Tuning a nanobody against the flagellar protein FlgN

A lone cysteine sits among the greasy and charged side chains of a mostly helical site on FlgN, a flagellar protein from Rhodococcus. This site is the target for a 115-residue nanobody. Every structure and outcome described here comes from computation rather than from measurement.

The target sequence, which may be one domain of the protein, is: MNTNTSALSDQIRAVHQLVRTQLQILEIRHERSSHPMAKQQIAADIRYLSERCDALERILHSHTTSAKSSSSRAARLSDCIATIAGSADRRSVAALEHVLADQLADRVRTLESLAIALGDRPLQQWARGIHAVGAA

The starting nanobody is: QVQLQESGGGLVQPGGSLRLSCAASGSFSDLIAEGWYRQPPGKQREWVATIGTSGKTVYADSVKGRFAISRDNAKNTVYLQMNDLKPEDTAVYYCNALTLDGISWGQGTQVTVSS

Computed backbone of the complex, before any changes:
């Protein structure tokens, strides 16, 4: 099969897993925040990223209709991150969030390049439209 | 899937140094980060340091300025340089690799800091 098509599927899965993981970290931060304005901003970030994640899931479904494993992989990664975040102090959680955000940004760039090369306009538009949220 | 093998543990006096190694093999295309954790006697495993694929490093407060994590990409090996060791650093040290499939752990290496 075409290596770009397989690589595209792999990158969609990776980006989806990282977005879901970022959402879980945001939910933990929302739970822990006691300041109303910070809590409101985190909630807005959750809504934004949830909408982006839903759009990506529809695209992922069209690329991986025969594969069920992407959802269970996302669940496993999120569970591992939640376990680490739940047992670590706040500085450890922030460090992990920075590493995940860097990884997401790198993979979104790769995803956009592959989408352009393959003429996948919905995915290209998705990749151009997503921006980082969370710890900054 | 990534397989991990730690080495370099041992007995050292307070104020001494050790360098731990974590050799990795297997598939690395899904790698997100590598790190070190430790389990002191009778305590829960605790985070020590993380290195991302970009080379960014982050440390627990208890080891900042004394420990340094690094990666040799050619050897697929992560190191933990431990300086100014204290009795409270005594633990089994585990390396891990965080991938899109979850976390892979090594078997652990014992570090004992004692007179």

Residues are numbered sequentially along each chain, without an antibody scheme. In the starting model, the binder's CDR1 loop meets target Leu77, Gln103 and Arg107, and CDR2 meets target Ala95, Asp102 and Gln103. CDR3 stretches from target Ala14, Gln17 and Leu18 to Arg73, Arg76 and the cysteine, Cys80. All mutations are in the binder, and each mutant is compared with the parent sequence, meaning the best design so far.

Here's my read on K56R: probably a gain in predicted affinity. In CDR2, binder Lys56 lies against target Asp102 and forms a salt bridge with it. Arginine keeps the bridge and packs against target His98 instead. Its broad, flat guanidinium group may be better able to serve an acid and a ring at once. This mutant becomes the parent sequence.

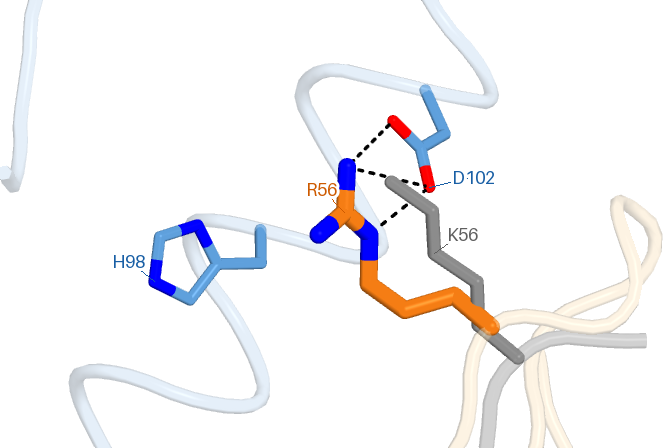
K56R beside target His98 and Asp102, with the old side chain in gray, the new one in orange and target residues in blue. Each close-up shows one of several predicted models, with close polar atoms joined by dashes; the discussion ignores those that don't recur across predictions.

The L100A mutant shows reduced binding in the model. Binder Leu100, in CDR3, nestles against target Ala14, Gln17 and Leu18, and its backbone hydrogen bonds to Gln17. Alanine loses all of this and touches target Arg73 instead. Binder Leu98 picks up target Leu96, but binder Ser29 loses its backbone hydrogen bond to target Arg107. A methyl group seems too small to fill the space leucine leaves.

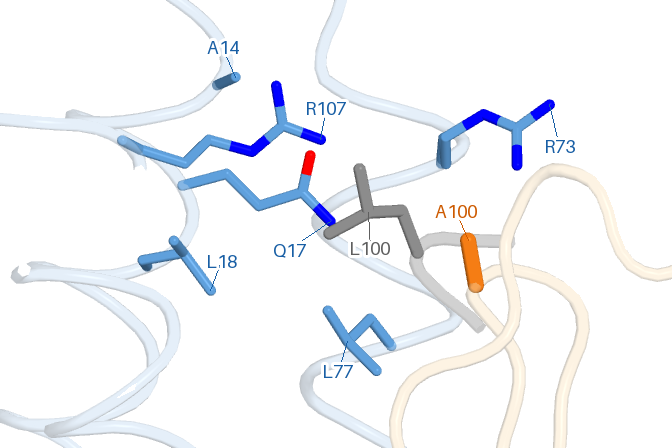
L100A with target Ala14, Gln17, Leu18 and Arg73.

In silico, L31I with L100Y should lower affinity sharply. In the parent sequence, the backbone of CDR1 residue Leu31 hydrogen bonds to target Gln103, while binder Leu100 occupies the patch around target Leu18. The mutant cannot be placed on the target with confidence, so there are no new contacts to inspect. Tyrosine may crowd that patch, or the branching of isoleucine may disturb CDR1.

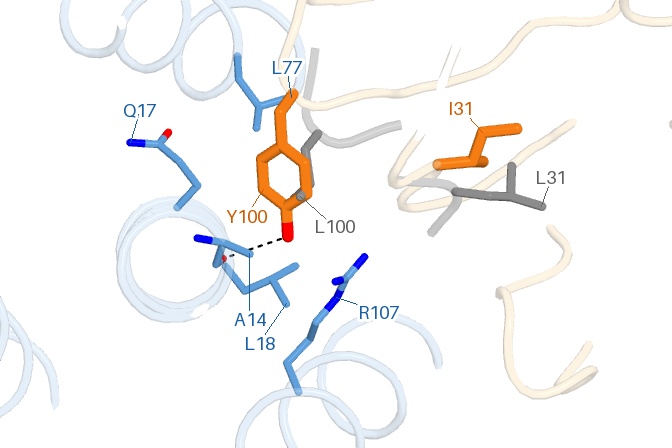
L100Y and L31I, with target Ala14, Gln17, Leu18, Leu77 and Arg107.

I32S with R56W is likely a major setback for predicted binding. Binder Ile32, in CDR1, rests on target Leu77, Leu100 and Gln103, and binder Arg56 supplies a salt bridge. Serine removes most of a hydrophobic side chain, while tryptophan replaces a charge with a bulky ring system. No reliable bound arrangement emerges, and either mutation could be responsible.

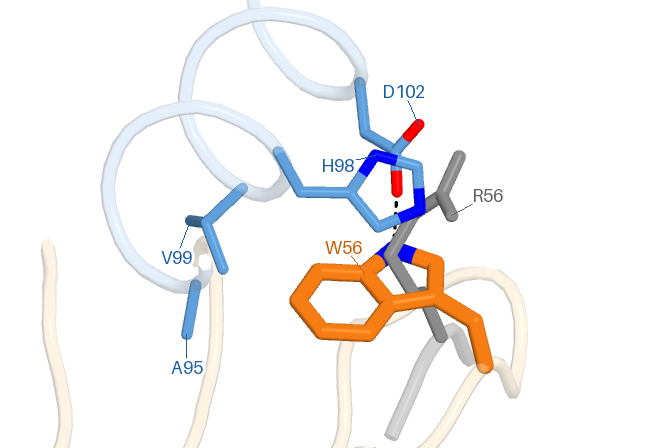
R56W near target Ala95, His98, Val99 and Asp102.

R56H leaves the binder's modelled hold on the target looser than that of the parent sequence. Histidine still packs against target His98, but the salt bridge to target Asp102 is gone. Since histidine is shorter and mostly uncharged at neutral pH, this suggests that position 56 needs a positive charge with enough reach.

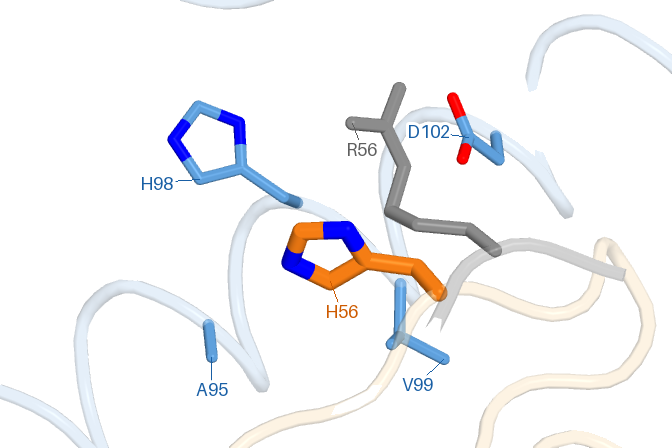
R56H near target His98 and Asp102.

My read on S29D with L31H is a probable loss in computed affinity. Binder Ser29 hydrogen bonds through its backbone to target Arg107, whereas aspartate only grazes that arginine and forms no salt bridge. Binder His31 retains the backbone bond to target Gln103. An acid near a base does not guarantee an ion pair, although the loss cannot be assigned to either mutation alone.

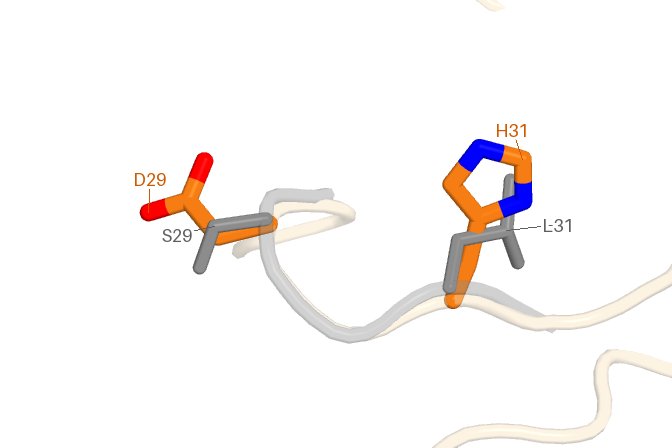
L31H and S29D, with no target residue near enough to be drawn.

The I103T mutant shows essentially unchanged binding in the prediction. Binder Ile103, in CDR3, covers target Cys80 and Ile84. The smaller, more polar threonine reaches only Cys80, while binder Ile32 gains a contact with target Leu18. Either the Ile84 contact is worth little or the gain offsets it. The parent sequence stays as it is.

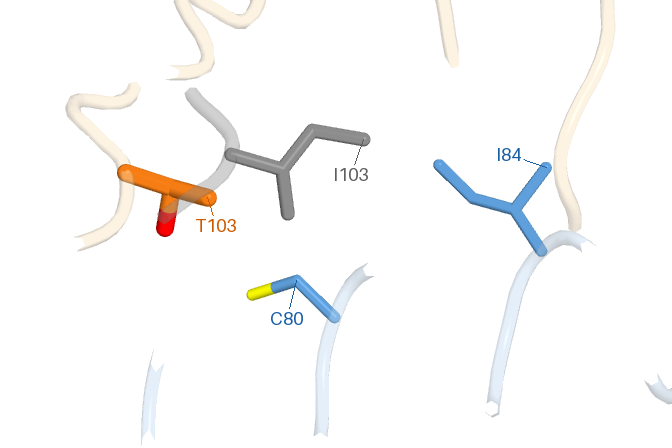
I103T beside target Cys80 and Ile84.

In silico, L31Y should lower affinity for the target. Tyrosine keeps the backbone hydrogen bond that binder Leu31 makes to target Gln103, and binder Ile32 again gains target Leu18, so the contacts do not explain the decline. Leucine may matter for the shape of CDR1, which would also fit the poor showing of the mutants carrying isoleucine or histidine here.

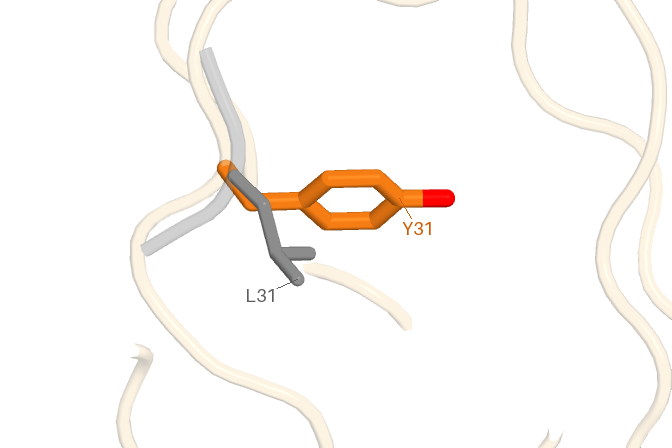
L31Y, with no target residue close enough to appear.

G52Y is likely a severe setback for modelled binding. Binder Gly52, in CDR2, only brushes target Val99, and with tyrosine in its place the complex can no longer be modelled confidently. A glycine with little contact can look like free space, but its lack of a side chain may be what lets the loop sit close to the helix.

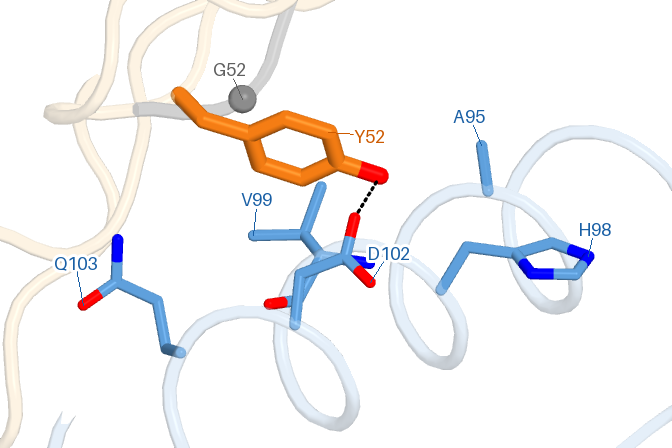
G52Y with target His98, Val99, Asp102 and Gln103.

I32N leaves the predicted hold on the target far looser. Binder Ile32 normally packs against target Leu77, Leu100 and Gln103, and the asparagine mutant yields no trustworthy complex. Asparagine is not much smaller, but its amide needs hydrogen bond partners that leucine side chains cannot offer. Together with the earlier serine mutant, this points to a need for a hydrophobic residue here.

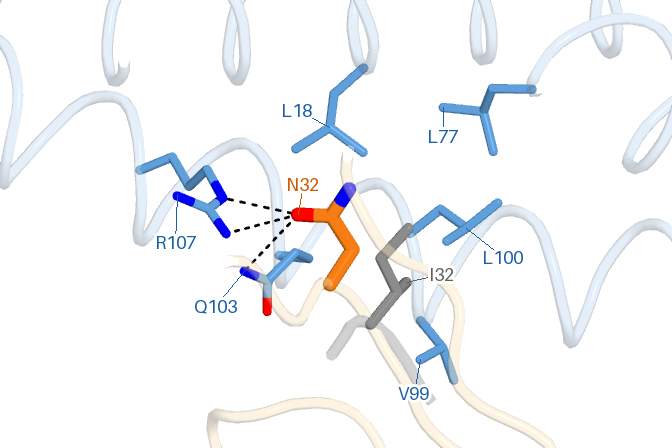
I32N among target Leu77, Val99, Leu100 and Gln103.

On I103L, my read is probably no real difference in predicted affinity. Leucine touches target Cys80 and Ile84 just as binder Ile103 does. The two side chains share size and greasiness, and this spot seems indifferent to where the branch falls. The parent sequence keeps isoleucine.

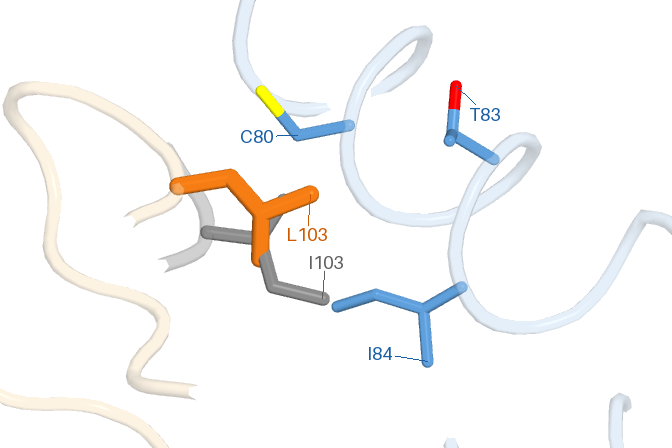
I103L beside target Cys80, Thr83 and Ile84.

The G52K and L100F double mutant shows greatly reduced binding in the model. Where glycine made little contact, binder Lys52 forms a salt bridge with target Asp102. Binder Phe100 keeps target Ala14 and Leu18 and adds Leu77 and Arg107, but gives up Gln17 and its hydrogen bond. Binder Ala33 gains target Val99, and binder Trp47 gains a backbone bond to target Ser92.

Against these gains, CDR1 loses its backbone bonds to target Arg107 and Gln103, and binder Ile32 leaves target Leu77. The larger side chains appear to shift the whole nanobody, so attractive new contacts can accompany a poorer fit.

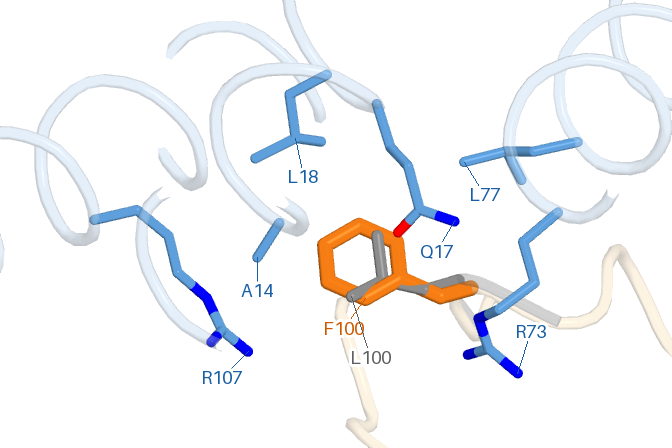
L100F with target Ala14, Gln17, Leu18, Leu77 and Arg107.

In silico, R56P with G102S should weaken affinity. Binder Pro56 touches target Asp102 but has neither arginine's salt bridge nor its contact with target His98. In CDR3, serine only skims target Cys80, as binder Gly102 did. Binder Asp101 gains packing on target Arg73, but the backbone bonds from binder Ser29 and Leu31 disappear. The missing charge fits the R56H result, though proline's rigidity or the serine may contribute.

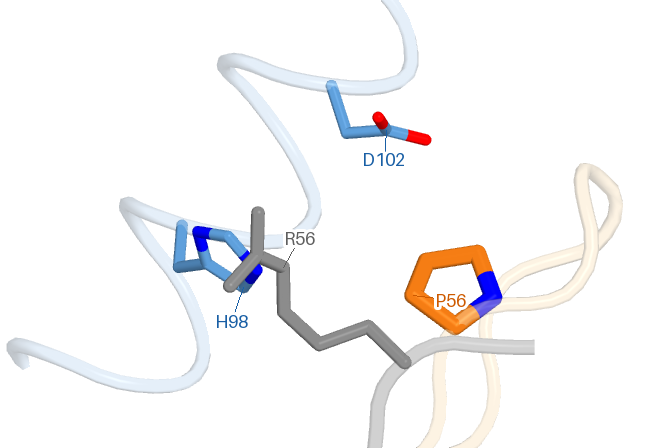
R56P near target His98 and Asp102.

S54N with V58Y is likely an improvement in computed binding. Both positions lie in CDR2. Binder Asn54 preserves serine's hydrogen bond to target Asp102. Binder Val58 reaches only target Ala95, whereas tyrosine spreads across Ala95, His98 and Val99. Meanwhile binder Arg56 releases target His98, and binder Ile32 releases target Leu77. The ring's wider coverage of the helix is a plausible cause, but neither mutation is tested alone. Both enter the parent sequence.

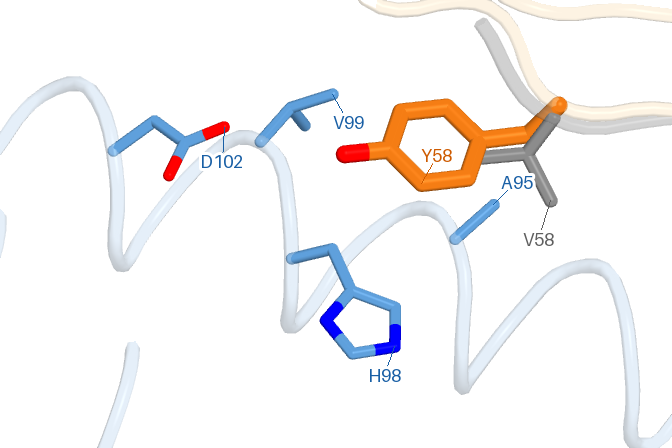
V58Y with target Ala95, His98, Val99 and Asp102.

I103R leaves the modelled hold on the target tighter. In the current parent sequence, binder Ile103 touches only target Cys80, while arginine lies along both Cys80 and Ile84 without forming a salt bridge. Its long stem may pack while its charged tip stays in water. However, the Ile84 contact made little apparent difference with threonine or leucine, so contacts only partly explain the gain. I103R is carried forward.

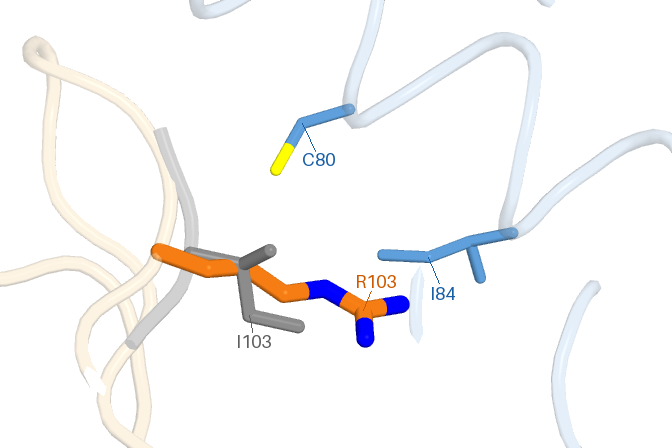
I103R beside target Cys80 and Ile84.

My read on T53H with D101L is probably a loss in predicted affinity. In CDR2, histidine trades binder Thr53's hydrogen bond to target Gln103 for one to target Asp106, and packs on target Asp102 and Gln103. In CDR3, binder Asp101 forms salt bridges with target Arg73 and Arg76, plus a backbone bond to Arg76; leucine keeps only the packing on Arg73. Binder Asp30 gains a bridge to target Arg107. Leaving two arginines without this acid looks costly, though histidine may share the blame.

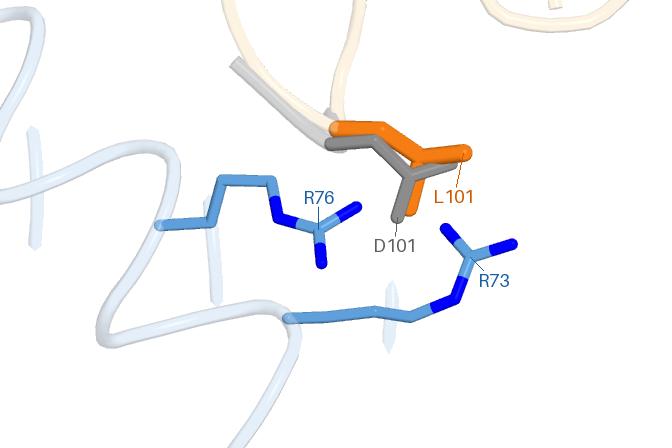
D101L beside target Arg73 and Arg76.

The D101S mutant shows reduced binding in the prediction. Serine manages a hydrogen bond to target Arg73 but loses both salt bridges and the backbone bond to target Arg76. Binder Asp30 also loses its bridge to target Arg73, and binder Arg103 slips off target Cys80. Neither a polar nor a greasy neutral residue seems able to stand in for the negative charge.

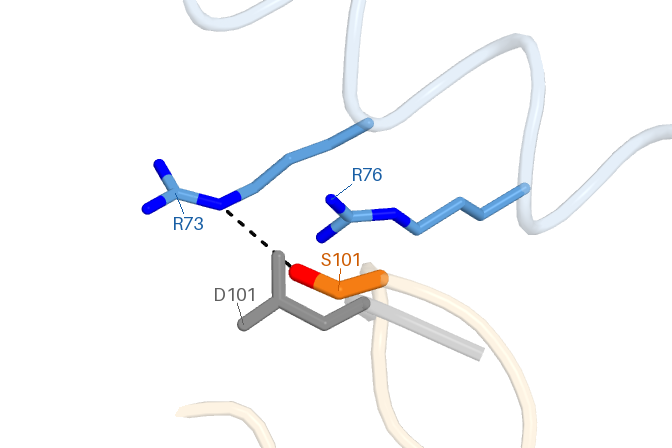
D101S beside target Arg73 and Arg76.

The best design overall carries S54N, K56R, V58Y and I103R. It is predicted to bind far better than the starting nanobody, with a confidently modelled interface.

Its sequence is: QVQLQESGGGLVQPGGSLRLSCAASGSFSDLIAEGWYRQPPGKQREWVATIGTNGRTYYADSVKGRFAISRDNAKNTVYLQMNDLKPEDTAVYYCNALTLDGRSWGQGTQVTVSS

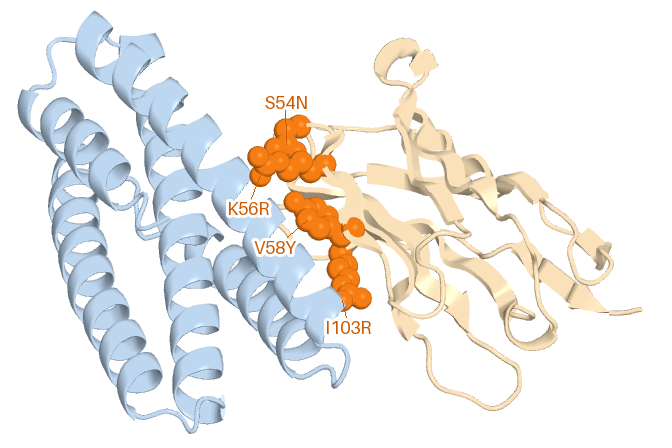
The whole final complex, with the target in pale blue, the binder in pale orange and the side chains that differ from the start as orange spheres.

The predictions favor a binder that combines hydrophobic packing with well-placed charges. Binder position 32 wants a nonpolar side chain such as isoleucine, which ends up against target Val99, Leu100 and Gln103. Binder position 100 does best with leucine against target Ala14, Gln17 and Leu18. Arginine at 56 pairs with target Asp102, and aspartate at 101 pairs with target Arg73 and Arg76.

Tyrosine at binder position 58, together with asparagine at 54, suits the helix running from target Ala95 to Asp102. Binder position 103 is tolerant, with arginine the best residue tried. The framework contacts, binder Trp47 around target Ser92 and Ala95 and binder Asp61 with target Arg91, persist but are untested.

The predictions argue against polar residues at binder position 32, neutral ones at 56 or 101, large side chains in place of Gly52, and replacing Leu31. They also disfavor shrinking binder Leu100, and aromatic residues there fare poorly, though they are tried only alongside other mutations.